The target is a type II toxin-antitoxin system PemK/MazF family toxin from Bacilli.

Target sequence: MATKKIGYQELEQGDIIFVSLNPTKGHEQRGHCPCIVLTKKMSYLNYMYGVAPITSKSKRFPLHIPLPEHLTTKGEVLLEHHRMIDLETREFSFVEKAPQELMEECSAKIKLLY

Starting minibinder: QPVEYEGGMTEDEIVERIFNLLKRNGDRVDIEHPEDFFKEMYGVDDPEVAKRIYRRALEKYEEEKQ

This is the structural model for those sequences.
């Protein structure tokens, strides 16, 4: 039985990944969490992605966006915790693609910070 | 009687959800750390159960592809 490991170059906006957010320089410790890719693919930023973490243990907050019930990933996207990360240097797994409706909501809400 | 996890879900029910995940997203699905994923998402604290859930879902998915 085989799975197909995708490279970071294949990631697109709306992909939900399970990724280590710890800095790669201290590589003896790992903590993986679900994250959603917020940024669109751009050729000169092919290793840098904007992501936001997902948690099932959040308080209600305008920038916490619930995931649709049908997804395997549970919880809310924490848009105020979004960050640009280097996915070439980080261990990650692809989990699932989020629906476009969620991405439209995330985009609209994150603009409130800018 | 079956153990229940977060949301009152049994192992069989979680397996079915992962099978549906695989059908929706295809071979790209690659949960390399099922013990961490299922603990975080479903409260599956036993890493051997988490690994079994993922294995069972993959087996169902591969059988359907045949």
């Amino acid at each position: 039985m085989a799975t197909k490991k995708i490279g970071y170059q294949e990631l697109e906006q709306g992909d939900i990944i399970f990724v280590s957010l710890n800095p790669t320089k201290g590589h003896e410790q790992r903590g993986h969490c679900p994250c959603i890719v917020l940024t669109k693919k751009m050729s000169y930023l092919n290793y840098m992605y904007g992501v936001a973490p997902i948690t099932s243990k959040s308080k209600r907050f305008p920038l916490h966006i619930p995931l649709p019930e049908h997804l395997t990933t549970k919880g809310e996207v924490l848009l105020e915790h979004h960050r640009m990360i280097d996915l070439e240097t980080r261990e990650f797994s692809f989990v699932e693609k989020a629906p476009q409706e969620l991405m439209e909501e995330c985009s609209a809400k994150i603009k409130l910070l800018y | 009687q079956p153990v229940e996890y977060e949301g009152g879900m049994t192992e069989d029910e979680i397996v079915e959800r992962i099978f549906n995940l695989l059908k929706r997203n295809g071979d790209r699905v690659d949960i390399e750390h099922p013990e961490d994923f299922f603990k975080e998402m479903y409260g599956v604290d036993d890493p051997e159960v988490a690994k079994r859930i993922y294995r069972r879902a993959l087996e169902k998915y591969e059988e359907e592809k045949q």

All structures and binding effects described here are predicted by computation, not measured.

The first candidate changes the binder's Arg28 to Tyr. This loop arginine lies against the target's Ile6 and Phe94 and forms a salt bridge with its Asp15. Computed binding goes down, and the complex cannot be placed with confidence. Tyrosine offers a hydrophobic face, but probably cannot make up for the lost charge pair.

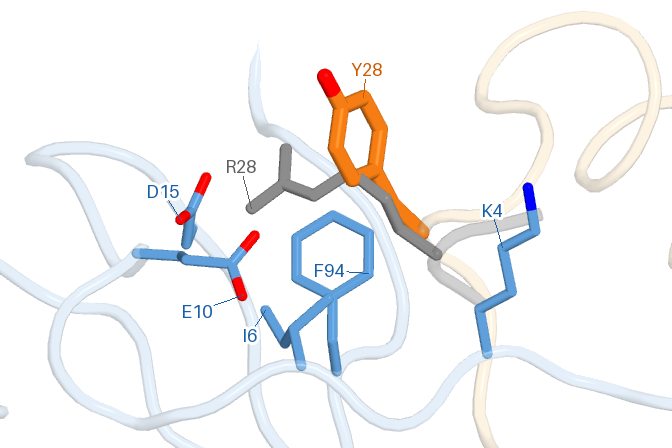
Arg28 to Tyr, overlaid on the earlier pose near target Ile6, Asp15 and Phe94, with the old side chain gray, the new one orange and target residues blue. The close-ups each come from a single predicted structure, whose polar contacts are dashed; a bond that most other predictions lack is treated as absent in the text.

The next candidate changes Arg28 to Trp, replacing the same contacts. Again computed binding goes down, with no reliable pose, which suggests that a larger ring is no substitute for the charge. The starting design remains the running best.

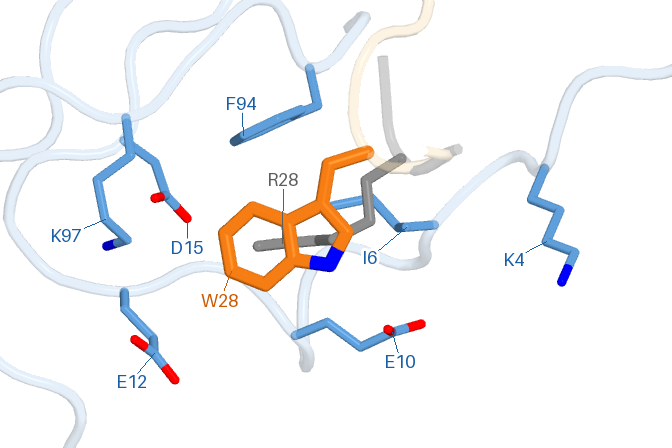
Arg28 to Trp, overlaid on the earlier pose near target Ile6, Asp15 and Phe94.

In the binder's second helix, Glu40 to Gln alters a residue that only grazes the target's Pro34 and Ser56. Computed binding goes up sharply, making this the running best. Gln40 rests on target Phe18 and hydrogen-bonds to the backbone of target His32, while its own backbone bonds to Ser56. A neutral amide is probably easier to bury beside an aromatic ring than a carboxylate, and it can donate a hydrogen bond as well as accept one.

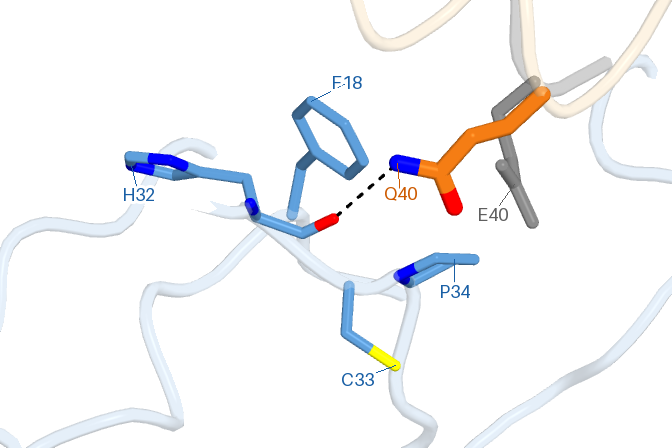
Glu40 to Gln, with target Phe18, His32 and Pro34.

Leu21 to Trp and Leu22 to Lys come together in the first helix. Leu21 sits against the target's Thr72, Val95 and Glu96, whereas Leu22 just brushes its Thr3. Computed binding goes down steeply, and no dependable pose emerges. Tryptophan may crowd the site, or lysine may disturb the binder's own packing; the two effects cannot be separated.

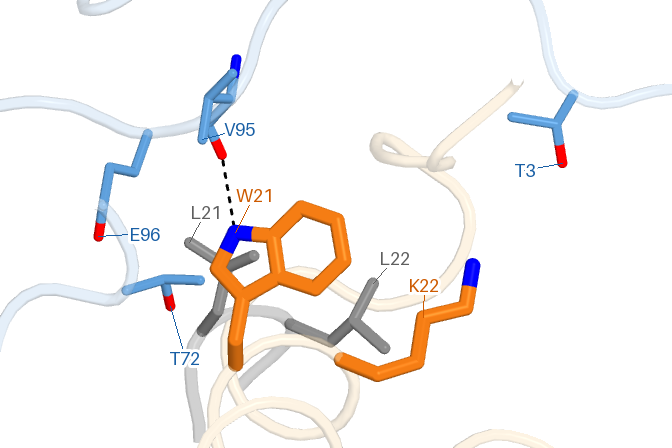
Leu21 to Trp and Leu22 to Lys, with target Thr3, Thr72, Val95 and Glu96.

Asp30 to Glu lengthens a binder loop residue that pairs with the target's Lys5, touches Ser93, and uses its backbone to hydrogen-bond to Ser93 and the backbone of Phe94. Computed binding goes down a long way, leaving the pose uncertain. Since the charge is preserved, the likely problem is the fit of a longer side chain where the loop meets a target strand.

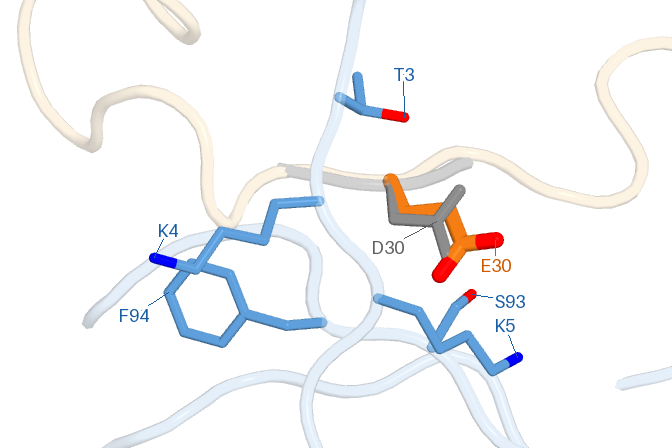
Asp30 to Glu, with target Lys5, Ser93 and Phe94.

Another candidate changes Arg28 to Ile. In the running best, the arginine also hydrogen-bonds to the backbone of target Glu10, alongside its contacts with Ile6, Asp15 and Phe94. Computed binding goes down heavily, with no trustworthy pose. Isoleucine can make neither polar interaction, so hydrophobicity alone appears insufficient.

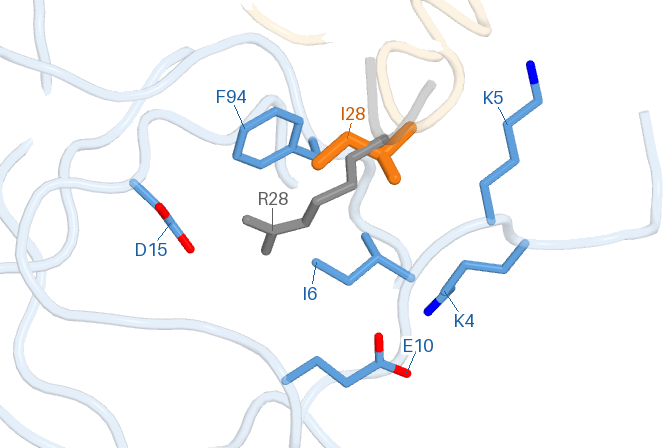
Arg28 to Ile, with target Ile6, Glu10, Asp15 and Phe94.

Asp36 to Glu extends a second-helix residue resting on the target's Phe18. Computed binding goes up, and the change joins the running best. Glu36 keeps that contact, reaches target Arg30 and hydrogen-bonds to target His32. The extra methylene seems to bring the carboxylate within range of a partner.

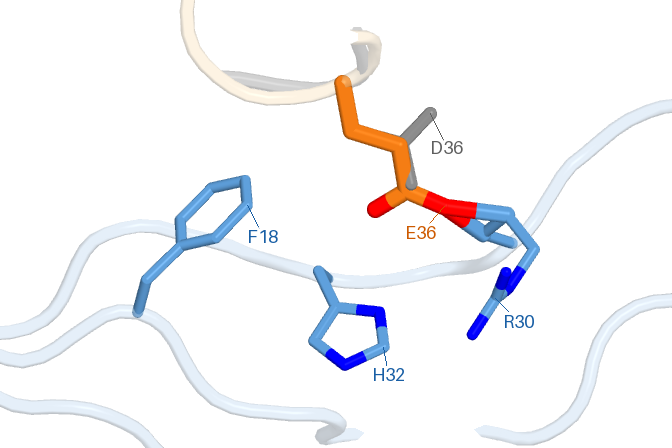
Asp36 to Glu, with target Phe18, Arg30 and His32.

In the third helix, Leu58 to Ser replaces a residue in faint contact with the target's Ala2 and Thr3. Computed binding stays about level, and the change is not kept. Ser58 has no lasting contact with the target, suggesting that the leucine contributes little here.

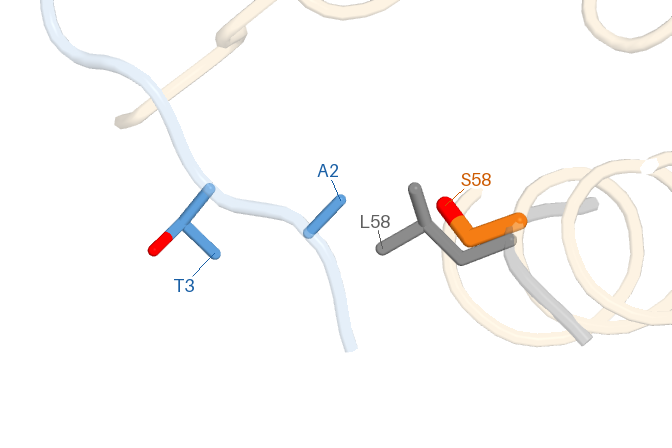
Leu58 to Ser, with target Ala2 and Thr3.

One candidate combines Asp30 to Asn with Glu35 to His. At this stage Asp30 touches the target's Ser93 and makes its backbone bonds to Ser93 and Phe94, while Glu35 only skims target Arg30. Computed binding hardly moves, so the running best stands. Asn30 retains both backbone bonds, and His35 finds no steady partner. Asparagine closely resembles aspartate in shape, which may matter more here than charge, although the paired change could mask an effect.

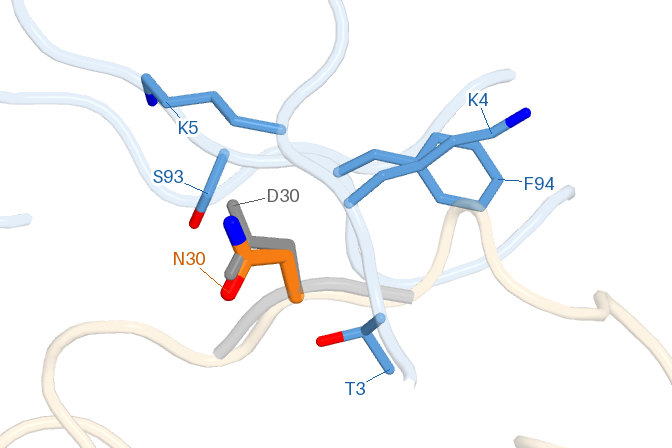
Asp30 to Asn, with target Lys5, Ser93 and Phe94.

Asp30 to Thr puts a branched side chain at this same contact with target Ser93 and Phe94. Computed binding goes down markedly, and the binder's placement is unclear. Branching next to the backbone may disfavor the loop shape that aspartate and asparagine allow.

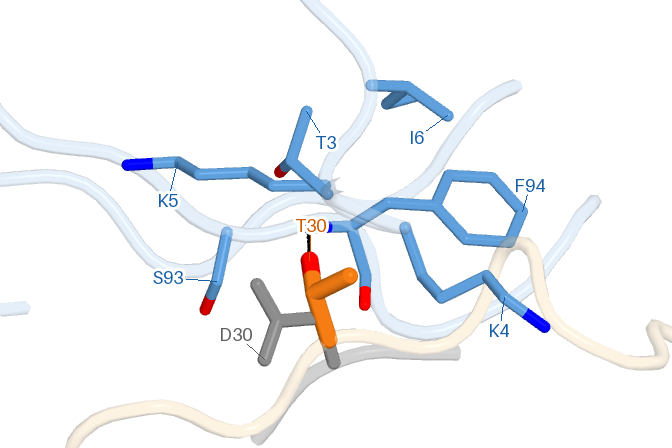
Asp30 to Thr, with target Lys5, Ser93 and Phe94.

Arg28 to Trp returns, now in the design carrying Glu36 and Gln40, where the arginine engages target Ile6, Glu10, Asp15 and Phe94. This time computed binding goes down steeply, again without a settled pose. The gains in the second helix apparently cannot compensate for losing the arginine.

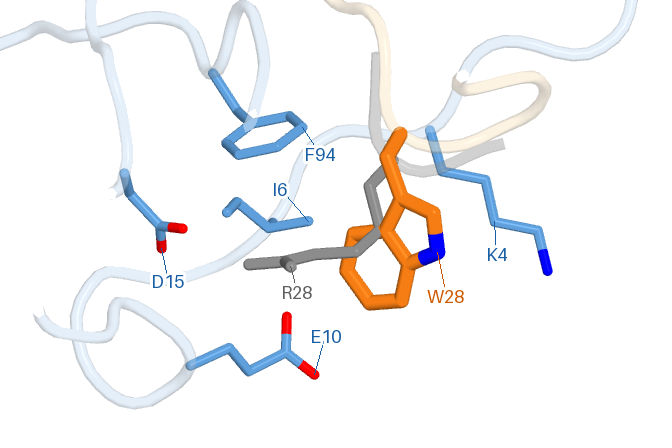
Arg28 to Trp, with target Ile6, Glu10, Asp15 and Phe94.

The following candidate makes two changes, Glu32 to Asp and Met41 to Gln. The binder's Glu32 lies against target Lys5 and Ser93, forming a salt bridge with the lysine near the like-charged Glu91. Met41 leans on target Thr73 and Lys74. Computed binding goes up, and both changes are carried forward. Asp32 keeps the salt bridge and remains near Glu91, while Gln41 hydrogen-bonds to the backbone of Lys74. An amide plausibly suits that exposed loop backbone, but neither change can be credited alone.

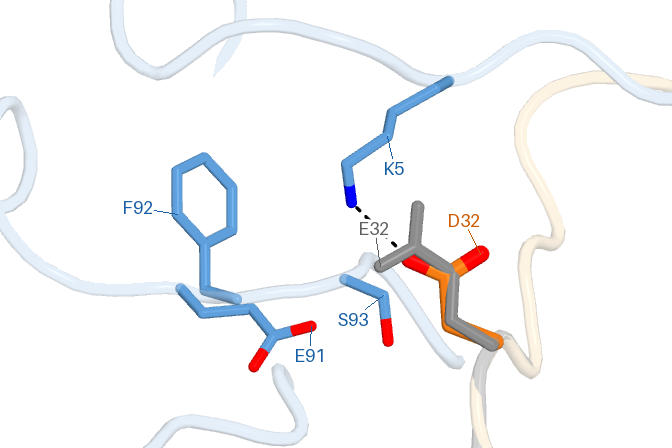
Glu32 to Asp, with target Lys5, Glu91 and Ser93.

Leu21 to Phe is paired with Asp30 to Leu. Leu21 now touches the target's Thr72 and Glu96, and Asp30 engages its Lys5, Ser93 and Phe94. Computed binding goes down sharply, and the predicted arrangement is unreliable. Either change could be responsible: the ring adds bulk at position 21, and leucine removes the short polar side chain at position 30.

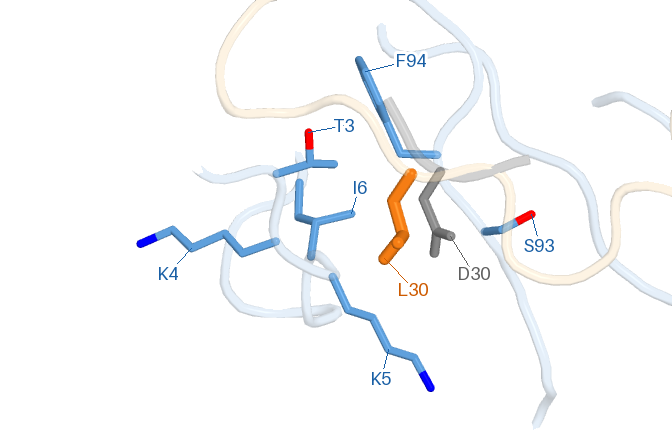
Asp30 to Leu, with target Lys5, Ser93 and Phe94.

Leu58 to Asp alters a binder residue that now rests on the target's Met1. Computed binding goes down. Asp58 still touches Met1, but a hydrogen bond from the backbone of binder Val29 to target Thr3 disappears. Since serine was tolerated, the added charge may unsettle the target's N-terminal segment, though the contacts do not establish this.

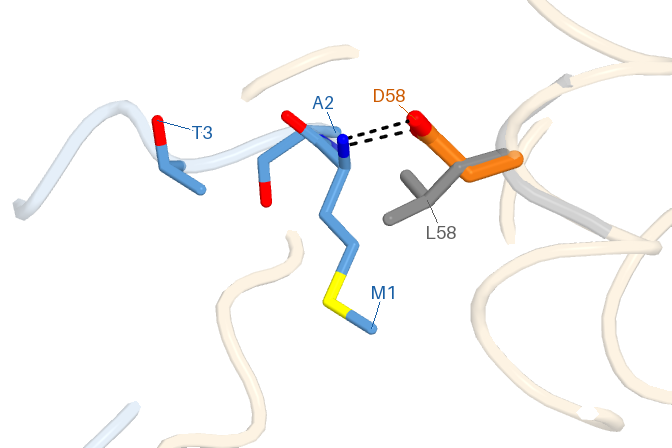
Leu58 to Asp, with target Met1, Ala2 and Thr3.

Arg28 to Glu reverses the charge of the residue that reaches target Asp15 and the Glu10 backbone across Ile6 and Phe94. Computed binding goes down by a wide margin. Glu28 still lies against Ile6 and Phe94, but both polar links are gone, and binder Asp30 no longer packs against Lys5. Together with the other replacements, this points to a need for a positive hydrogen-bond donor at this acidic patch.

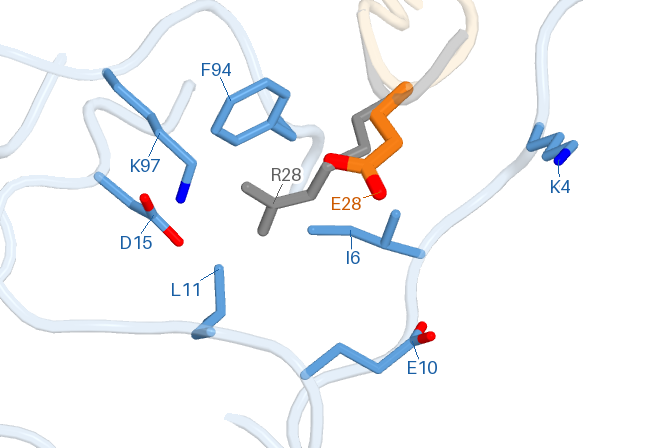
Arg28 to Glu, with target Ile6, Glu10, Asp15 and Phe94.

Leu21 to Asn places a small amide where leucine meets the target's Thr72 and Glu96. Computed binding goes up, giving a new running best. Asn21 hydrogen-bonds to Thr72 and the backbone of Val95. Binder Arg17 and Ile18 gain contacts with target Leu71 and Thr72 respectively, while binder Tyr42 stops packing against Thr72. The amide probably satisfies polar groups that leucine could only cover, and may let the helix settle closer.

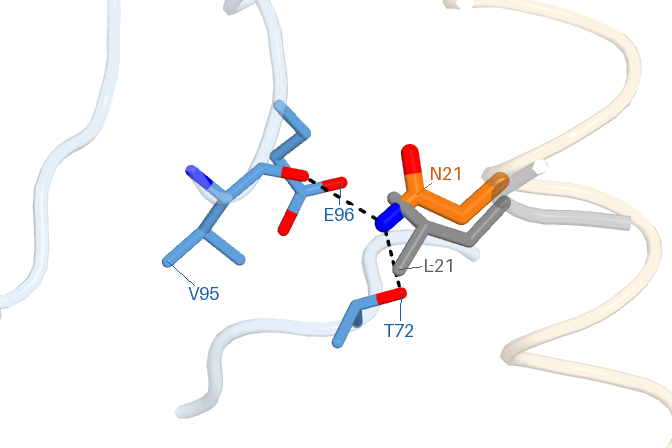
Leu21 to Asn, with target Thr72, Val95 and Glu96.

Glu62 to Leu replaces a third-helix residue that scarcely reaches the target's Ala2. Computed binding is essentially unchanged, and the change is set aside. Leu62 only brushes target Met1, while binder Leu58 loses its contact there, so there seems to be no net gain in packing.

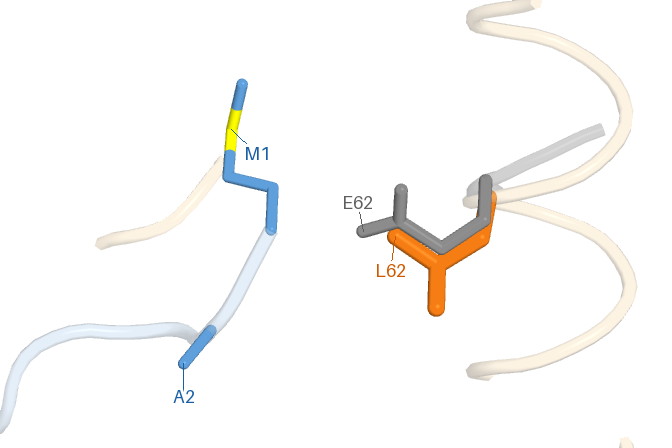
Glu62 to Leu, with target Met1 and Ala2.

The best design overall carries Leu21 to Asn, Glu32 to Asp, Asp36 to Glu, Glu40 to Gln and Met41 to Gln. Its computed binding is far above that of the start, and its interface is predicted with confidence.

Final sequence: QPVEYEGGMTEDEIVERIFNNLKRNGDRVDIDHPEEFFKQQYGVDDPEVAKRIYRRALEKYEEEKQ

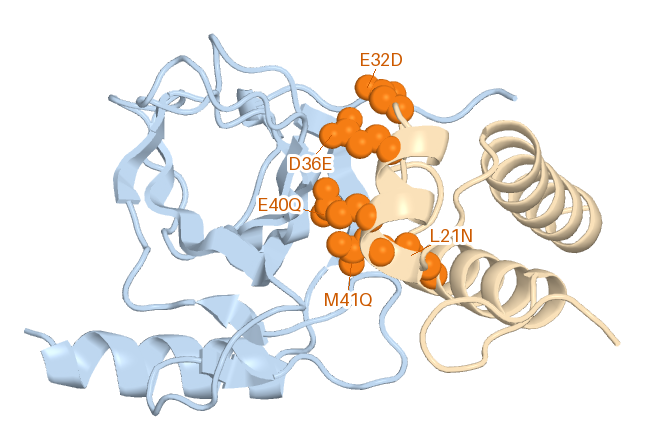
The final complex, with the target pale blue, the binder pale orange and the changed side chains as orange spheres.

Against this target, the predictions favor well-placed polar side chains around a modest hydrophobic contact. In the binder's loop, they favor arginine at 28, facing target Asp15 and Glu10, and aspartate or possibly asparagine at 30, where the backbone pairs with target Phe94. Binder Asp32 supplies an acid for target Lys5.

In the helices, they favor asparagine at 21 for target Thr72 and Val95, and glutamate at 36 with glutamine at 40 for target Phe18 and His32. Glutamine at 41, tested only alongside Asp32, bonds to the target's Lys74 backbone. Binder Phe37 covers target Phe18, Thr72 and Val95, and binder Arg24, Asn25 and Tyr42 add polar links, though none of these was varied.

The predictions disfavor aromatic, aliphatic or acidic replacements at 28, longer or branched side chains at 30, and aspartate at 58. Large rings at 21 are suspect, but were tried only in pairs. The third helix, at the edge of the interface, offers no computed gain from the changes tried.